Side-chain swaps in an antibody Fv modelled against a Nanoarchaeota ferredoxin

The starting design is an antibody Fv whose heavy and light variable domains both rest on a ferredoxin from Nanoarchaeota. All structures here are predicted, and the binding outcomes are computed from them, not measured.

Target sequence: MSKYFIDIDYNKCINCLACYLIDKDDFDIVNNRIKIKNRFISDDKSINNVKKASEACPVNAIYYEEIS

Starting design: VH: EVQLQQSGPELVKPGASVKMSCKASGYDFLLFAMHWNKQSHGKSLEWIGYILALLGITGYNHKFKGKATLTVDKSSSTAYMDVRTLTSEDSAVYYCGRMGPPYSNYWGQGTTLTVSS VL: DVLMTQTPLSLPVSLGDQASISCRSSQTLLRGLHRRNLEWYLQKPGQSPKLLIYKVKNSYSGVPDRFSGSGSGTDFTLKISRVEAEDLGVYYCFQTLSKEWTFGGGTKLEIK

Backbone model:
């Protein structure tokens, strides 16, 4: 079963919310700040959406890694 | 297919300004930041900054603050860079590109700027 | 600023040789277990730069398997196992650790 760990480097993040606008299922806005809903995901839709959100991040602050 | 078409070469005098363009197609222009890079003849690349069109958010390398200004026209999917108070040190090829995560790496063909007395 | 130092500046090779290009950063480009902030680009003559390697060691789409990246902390290496004519050009390392991204000075891979 493929499982991914999702991470945001808040030292890089500029809180532009692009990742939320691309992938509302996996990112939240809490007190006007971006937050990961679930740090561990395994469904194909979420994995693909997180990858797209990471590609869109202007500061490369979103990381994901497959966990074996 | 993603395409980034940059404006043609510019020959300008010192002290002037120049505005170059980068027209994007084949992707959602609003959601993916446009980055700009400078390459002086025979030298390495320098990252200038980015603009995220949806929110009009920019970030600049401190070396280019006040020198370069990044804007967009959302209706034409076109990014612009304005370089002001030109000197010979501004002579370079300037690239627009998508440079975020490694799955979306696309560069324009470059715009050559020559600043000459 | 995160300074990126490449060596050598010029690397003459014969076709079929192994080539090794080094990049050193002034700060660690690893932040935590998963945050690897180093890329390699190739700029062939007359072309814009093209991504080869991201996250230190991951090949970008369409990149031949003769290219490999390695390293950790501040010391990184790009290796080409068998140099081909299409591999000639200038190689750049590139850091995405900081808010202001920087390239290395470049390494020109050229025929002896």
């Amino acid at each position: 079963m493929s499982k991914y760990f999702i991470d945001i480097d808040y030292n890089k993040c500029i809180n532009c919310l692009a990742c939320y606008l691309i992938d509302k299922d996996d990112f939240d806005i809490v007190n006007n700040r971006i937050k990961i809903k679930n740090r561990f995901i395994s469904d194909d839709k979420s994995i693909n959406n997180v990858k797209k959100a990471s590609e869109a991040c202007p500061v490369n602050a979103i990381y994901y890694e497959e966990i074996s | 297919e993603v395409q980034l078409q940059q404006s043609g070469p510019e020959l300008v005098k010192p002290g002037a300004s120049v505005k170059m363009s980068c027209k994007a197609s084949g992707y959602d222009f609003l959601l993916f930041a446009m980055h700009w890079n400078k390459q002086s003849h025979g030298k390495s690349l320098e990252w200038i900054g980015y603009i995220l069109a949806l929110l009009g958010i920019t970030g600049y390398n401190h070396k280019f603050k006040g020198k370069a200004t990044l804007t967009v026209d959302k209706s034409s999917s076109t990014a612009y860079m304005d370089v002001r108070t030109l000197t010979s040190e501004d002579s370079a090829v300037y690239y627009c590109g998508r440079m975020g995560p490694p799955y979306s790496n696309y560069w324009g063909q470059g715009t050559t700027l020559t600043v000459s007395s | 600023d995160v300074l990126m130092t490449q060596t050598p500046l010029s690397l003459p090779v014969s076709l079929g040789d192994q080539a090794s290009i080094s990049c050193r950063s002034s700060q660690t480009l690893l932040r935590g277990l998963h945050r690897r902030n180093l890329e390699w680009y190739l700029q062939k003559p007359g072309q814009s730069p093209k991504l080869l390697i991201y996250k230190v060691k991951n090949s970008y789409s369409g990149v031949p398997d003769r290219f490999s990246g390695s390293g950790s902390g501040t010391d990184f290496t790009l290796k080409i196992s068998r140099v081909e004519a299409e591999d000639l050009g200038v190689y750049y390392c590139f850091q995405t650790l900081s808010k202001e991204w920087t390239f290395g000075g470049g390494t020109k891979l050229e025929i002896k």

Numbering is sequential along each chain and follows no antibody scheme. Binder residues are marked heavy or light, and all others belong to the target.

The heavy chain covers a largely nonpolar patch. Heavy Leu52, Leu55 and Ile57 surround target Cys16, heavy Ala33 and Tyr50 meet Pro58, and heavy Phe32, Tyr103 and Ser104 gather at the acidic Glu55. The light chain's contacts are more polar: light Arg31, Arg35 and Arg36 form salt bridges across target Asp7, Asp9 and Glu65. Each round alters the parent sequence, the best design so far, and is judged against it.

In round 1, heavy Leu52 to Trp with heavy Tyr103 to Trp may render the binder less potent at binding the target. Both indoles reach further, heavy Trp52 adding target Ala18 and heavy Trp103 adding Lys51 and Tyr64, but heavy Leu55 loses Cys16. The added bulk perhaps displaces a useful neighbor. Neither swap is kept.

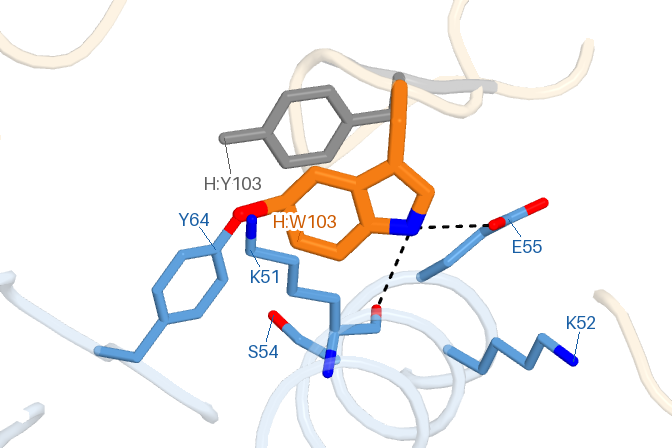
Heavy Tyr103 to Trp near target Lys51, Glu55 and Tyr64, with the old side chain gray, the new one orange and target residues blue. Throughout, dashed lines are the polar contacts of just the one model drawn; the text goes by what most predictions agree on, which may be fewer bonds.

In round 2, adding light Arg31 to Asn and light Lys99 to Gln should leave predicted binding about the same. The salt bridge to target Asp9 becomes a hydrogen bond, and light Gln99 bonds to the backbone of Lys12. Hydrogen bonds from heavy Ser104 to Glu55 and light Asn37 to Lys12 disappear. Gains and losses seem to cancel, and the parent sequence stays.

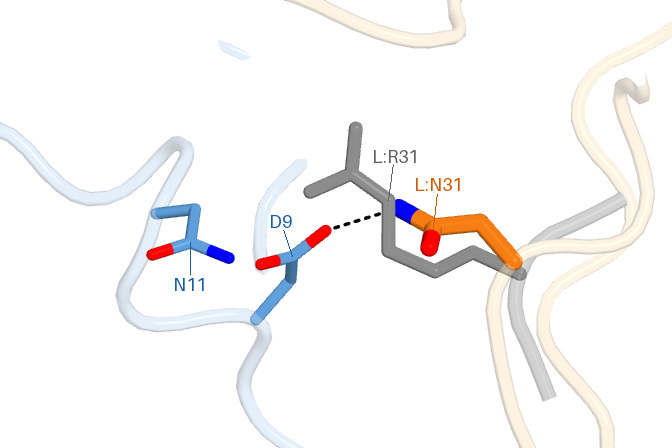
Light Arg31 to Asn beside target Asp9 and Asn11.

Round 3 evaluates heavy Leu52 to Ile with light Arg35 to Ile, Asn37 to His and Leu97 to Met, which are predicted to hurt binding greatly. Light Ile35 still touches target Tyr63 but cannot pair with Asp7 and Asp9 or bond to the Ile8 backbone. Light His37 gives up the hydrogen bonds to Lys12 and Tyr63. These polar losses plausibly outweigh new contacts from heavy Ile52 to Pro58 and from the light Met97 backbone to Lys12. The set is dropped.

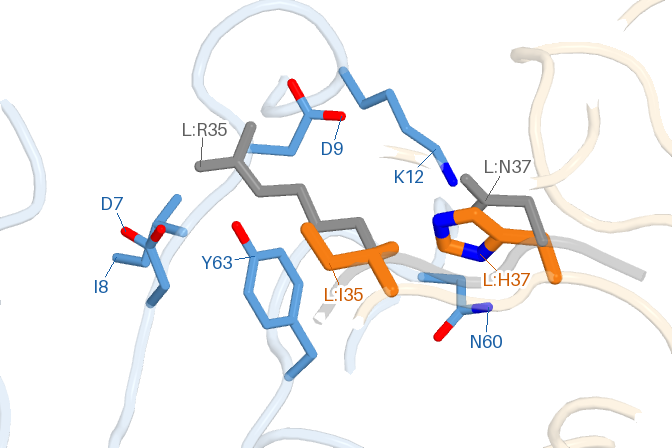
Light Arg35 to Ile and Asn37 to His among target Asp7, Asp9, Lys12 and Tyr63.

In round 4, heavy Pro101 to Asn with light Thr96 to Ala is expected to make the binder less potent. Heavy Asn101 gains a hydrogen bond to the target Ser54 backbone, while light Ala96 keeps the bond to Lys12, which needs only its backbone. However, heavy Tyr103 leaves Glu55 and heavy Ser104 loses its hydrogen bond there, possibly because the loop shifts without its proline. The parent sequence is unchanged.

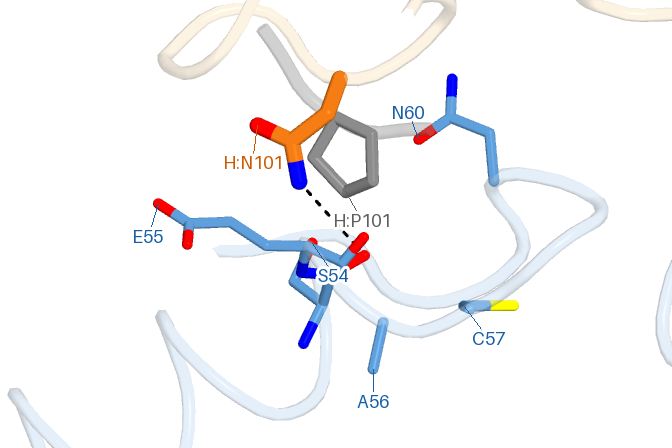
Heavy Pro101 to Asn near target Ser54, Glu55 and Asn60.

In round 5, adding heavy Leu31 to Val and heavy Gly100 to Asp should make modelled binding much weaker. Heavy Val31 still reaches target Ile22. Heavy Asp100 places a carboxylate beside Glu55, which the glycine only grazed, so repulsion between like charges is the likelier cause. Both swaps are discarded.

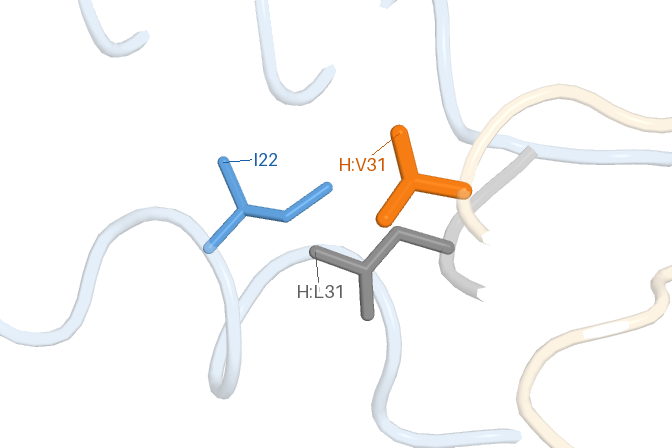
Heavy Leu31 to Val against target Ile22.

Round 6 tests heavy Pro101 to His and Tyr103 to Thr with light Arg35 to Ser and Arg36 to Thr, which neither help nor hurt computed binding. The short light-chain residues surrender the arginines' salt bridges to target Asp7, Asp9 and Glu65, and heavy Thr103 only skims Glu55. New contacts may compensate, as heavy His101 lies against Ser54 and Glu55 and the heavy Gly100 backbone bonds to Asn60. Nothing is carried forward.

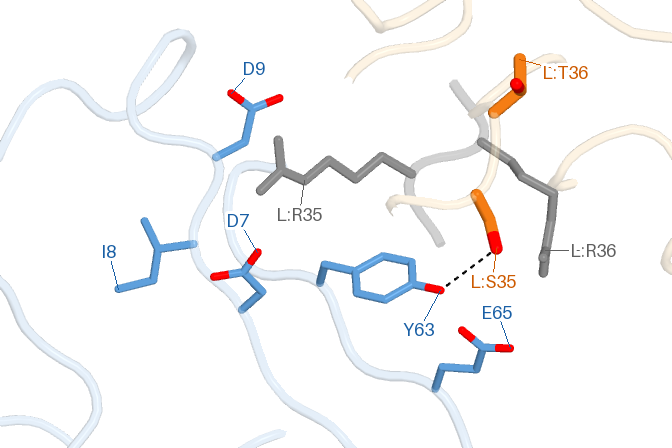
Light Arg35 to Ser and Arg36 to Thr facing target Asp7, Asp9, Tyr63 and Glu65.

In round 7, heavy Tyr103 to Glu with light Arg36 to Thr is predicted to leave the binder about equally potent. Neither new side chain settles on the target, so a contact with Glu55 and a salt bridge to Glu65 go, while the heavy Met99 backbone gains a bond to Asn60. The two original side chains appear dispensable here, though the parent sequence retains them.

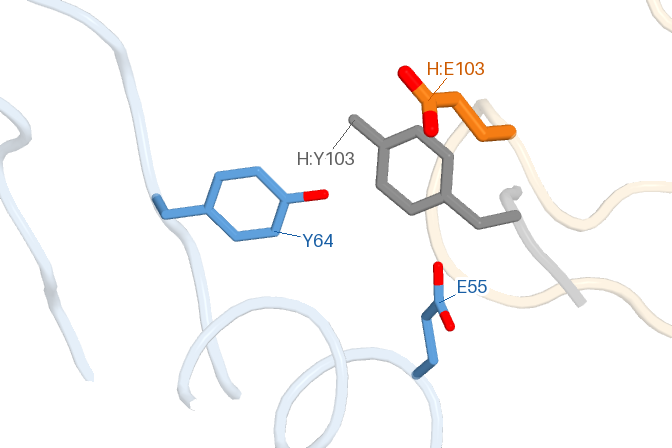
Heavy Tyr103 to Glu with target Glu55 and Tyr64.

In round 8, adding heavy Ala33 to Tyr and heavy Leu52 to Val should weaken predicted binding. Heavy Tyr33 spreads over target Ala56, Cys57 and Pro58 and bonds to the Glu55 backbone. Meanwhile heavy Val52 trades Cys16 for Pro58, heavy Leu55 leaves Cys16, and heavy Leu31 leaves Ile22. The large ring may win its contacts at the expense of nearby nonpolar packing. The pair is set aside.

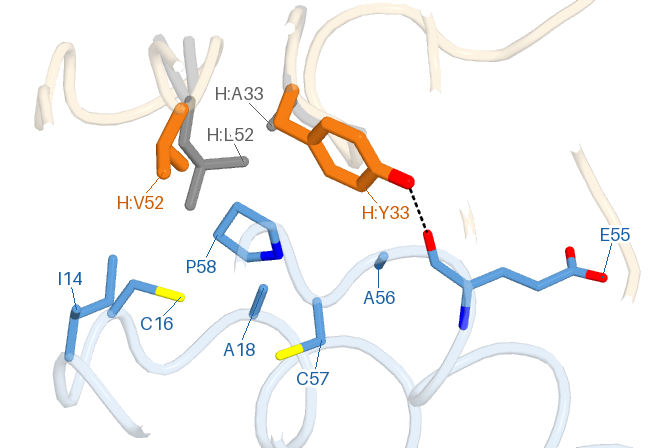
Heavy Ala33 to Tyr and Leu52 to Val around target Cys16, Glu55, Ala56 and Pro58.

Round 9 evaluates heavy His35 to Trp and heavy Tyr50 to Ile, which severely hurt computed binding. In the parent sequence, heavy Tyr50 covers target Pro58 and Val59, and heavy His35 just reaches Pro58. The variant cannot be placed reliably on the target, so its contacts offer no explanation, and it is dropped.

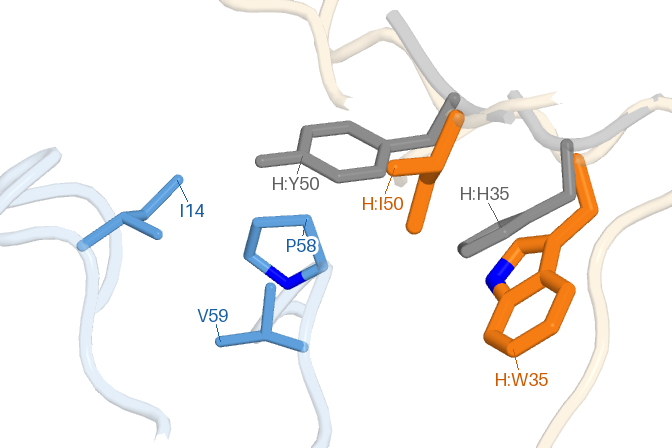
Heavy Tyr50 to Ile and His35 to Trp, overlaid on the earlier design's pose, near target Ile14, Pro58 and Val59.

In round 10, heavy Tyr103 to Arg with light His34 to Phe is expected to render the binder more potent. Light Phe34 keeps target Phe5 and Glu65 and adds Ile67, a setting that suits a nonpolar ring. Heavy Arg103 lies along Lys51 despite their like charges, whereas the tyrosine lay on Glu55. Light Lys55 also gains a salt bridge to Glu65, and heavy Leu31 and Phe32 reach Leu21 and Ile22, respectively. Broader nonpolar contact may explain the gain, though neither swap is tested alone. Both enter the parent sequence.

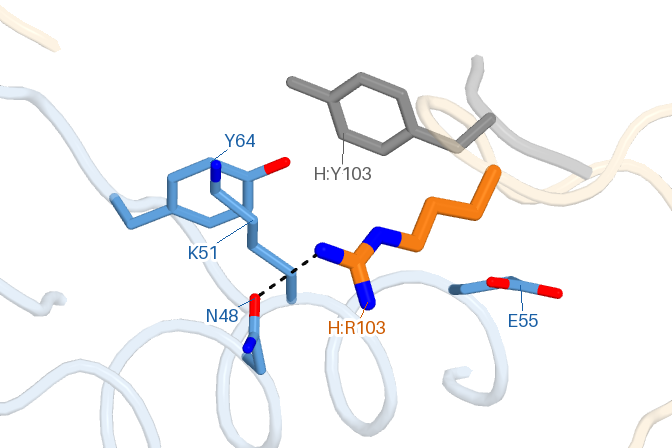
Heavy Tyr103 to Arg near target Asn48, Lys51, Glu55 and Tyr64.

In round 11, adding heavy Ile57 to Thr with light Arg35 to Tyr, Arg36 to Asn and Asn37 to Ile should make little difference to modelled binding. Heavy Thr57 meets target Ile14 in place of Cys16. The replaced arginines' salt bridges vanish, but light Tyr35 and Ile37 stay against Tyr63. Light Arg31 now pairs with Asp7, perhaps covering part of the loss. The parent sequence stands.

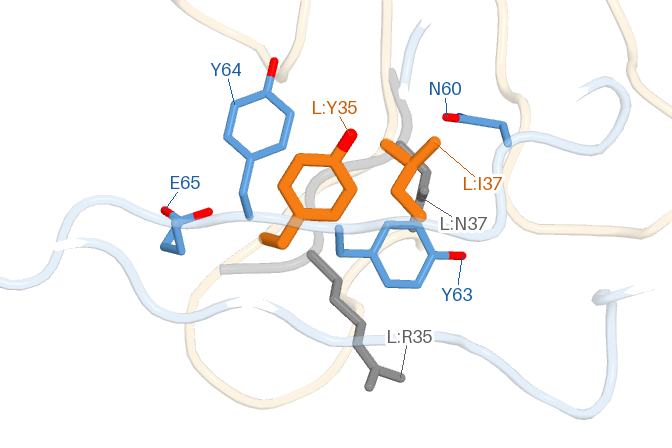
Light Arg35 to Tyr and Asn37 to Ile near target Asn60, Tyr63 and Glu65, with the old binder overlaid on the new pose.

Round 12 tests light Arg31 to Tyr and light Arg35 to Ser, which are predicted to hurt binding sharply. Light Tyr31 rests on target Asp9, whereas the arginine had no lasting contact, but light Ser35 retains only Tyr63. Neither position now offers a positive charge to Asp7 and Asp9, a plausible reason for the drop. Heavy Leu31 and Phe32 also lose contacts, and both swaps are discarded.

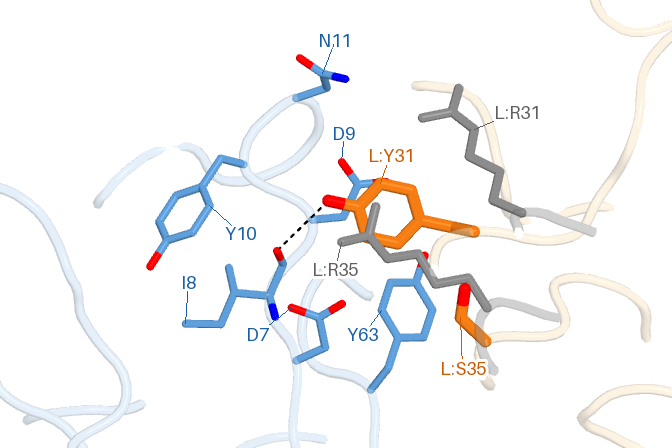
Light Arg35 to Ser and Arg31 to Tyr beside target Asp7, Ile8, Asp9 and Tyr63.

In round 13, heavy Leu55 to Val with light Arg31 to Tyr is predicted to make the binder more potent. The shorter heavy Val55 touches target Ala18 as well as Cys16, heavy Leu54 settles on Ala18 and Ile22, and heavy Leu52 reaches Pro58, although heavy Leu31 and Phe32 shed some contacts. Light Tyr31, like the arginine before it, has no consistent partner, so closer seating of the heavy-chain loop is the likelier explanation. Both swaps are carried forward.

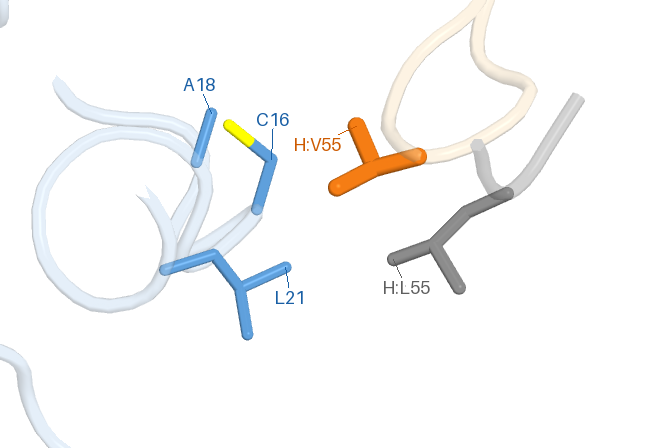
Heavy Leu55 to Val near target Cys16, Ala18 and Leu21.

In round 14, adding heavy Leu52 to Trp and light Lys55 to Trp should make computed binding far weaker. Light Trp55 lies against target Tyr63 and Tyr64 but forfeits the salt bridge to Glu65 and the bond to the Tyr64 backbone. Heavy Trp52 occupies Cys16 and Ala18, while heavy Val55 loses Cys16 and heavy Leu54 loses Ala18 and Ile22, suggesting crowding as in round 1. Neither is kept.

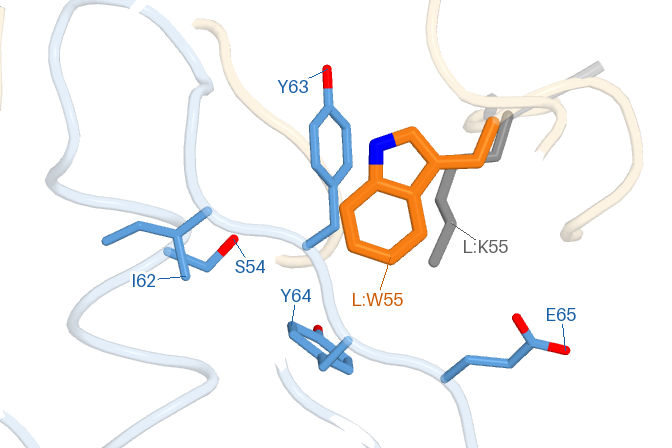
Light Lys55 to Trp beside target Tyr63, Tyr64 and Glu65.

Round 15 evaluates heavy Ala33 to Pro, Pro101 to His and Ser104 to Lys with light Leu97 to Tyr, which help predicted binding. Heavy Pro33 adds target Ala56 to its contact with Pro58. Heavy His101 and Lys104 lie against Glu55, and heavy Arg98 gains a salt bridge to it, while light Tyr97 remains marginal at Lys12. A snugger fit and more positive surroundings for Glu55 may both contribute. All four join the parent sequence.

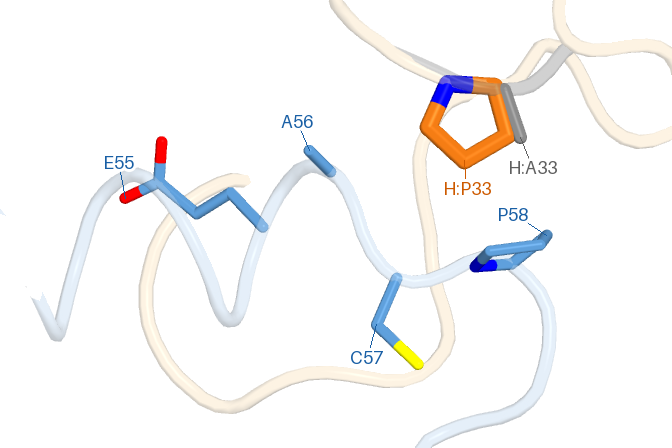
Heavy Ala33 to Pro beside target Glu55, Ala56, Cys57 and Pro58.

In round 16, heavy Pro33 to Val with heavy Arg98 to Lys is expected to leave the binder less potent. Heavy Val33 keeps target Ala56 and Pro58, but heavy Lys98 bonds to the Glu55 backbone instead of forming the salt bridge. Heavy Phe32 also lifts away from Lys52, Glu55 and Ala56. These losses apparently outweigh new hydrogen bonds nearby, and the pair is dropped.

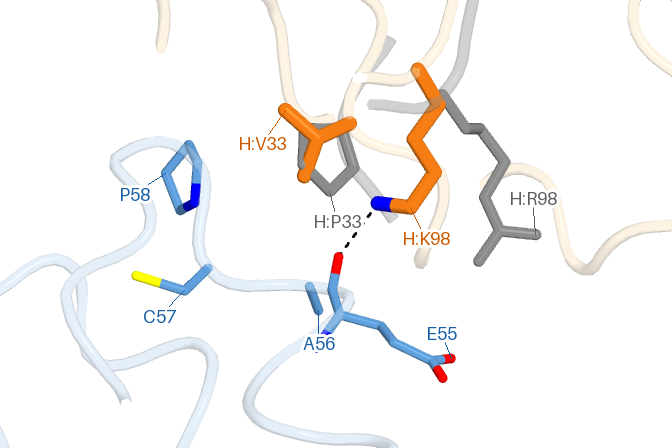
Heavy Pro33 to Val and Arg98 to Lys near target Glu55, Ala56 and Pro58.

The best design is that of round 15, which is predicted to bind far better than the start. It carries heavy Pro33, Val55, His101, Arg103 and Lys104 with light Tyr31, Phe34 and Tyr97, and its interface is modelled with confidence.

Final design: VH: EVQLQQSGPELVKPGASVKMSCKASGYDFLLFPMHWNKQSHGKSLEWIGYILALVGITGYNHKFKGKATLTVDKSSSTAYMDVRTLTSEDSAVYYCGRMGHPRKNYWGQGTTLTVSS VL: DVLMTQTPLSLPVSLGDQASISCRSSQTLLYGLFRRNLEWYLQKPGQSPKLLIYKVKNSYSGVPDRFSGSGSGTDFTLKISRVEAEDLGVYYCFQTYSKEWTFGGGTKLEIK

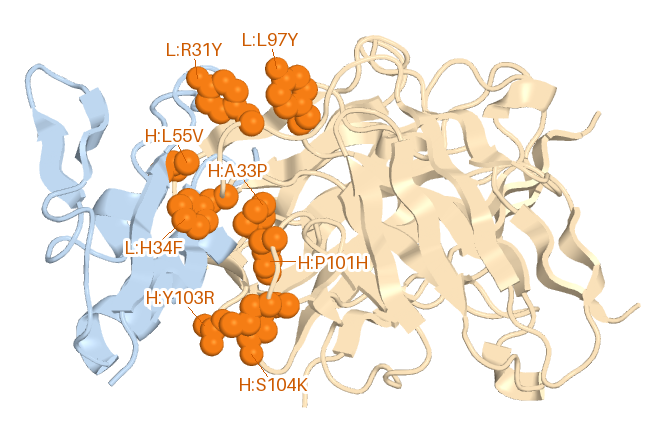
The final complex, with the target pale blue, the binder pale orange and side chains that differ from the start as orange spheres.

Over target Cys16, Ala18, Ile22 and Pro58, the predictions favor compact nonpolar side chains, here heavy Pro33, Leu52, Leu54, Val55 and Ile57. Aromatic rings suit other sites: heavy Tyr50 and light Trp101 on Pro58 and Val59, heavy Phe32 on Lys52 and Ala56, and light Phe34 on Phe5 and Ile67. The acidic residues favor positive partners, with heavy Arg98 and Arg103 pairing with Glu55, light Lys55 with Glu65, and light Arg35 with Asp7 and Asp9. Light Arg36 appears replaceable, whereas losing light Arg35 is tolerated only in some combinations, all retaining light Arg31.

The predictions disfavor an acid at heavy position 100, large rings at heavy positions 33, 35 and 52 or light position 55, and replacing heavy Tyr50 or Leu52. Because the swaps come in groups, each of these preferences is an inference. Overall, the favored side chains are those that make their own contacts while leaving their neighbors seated on the target.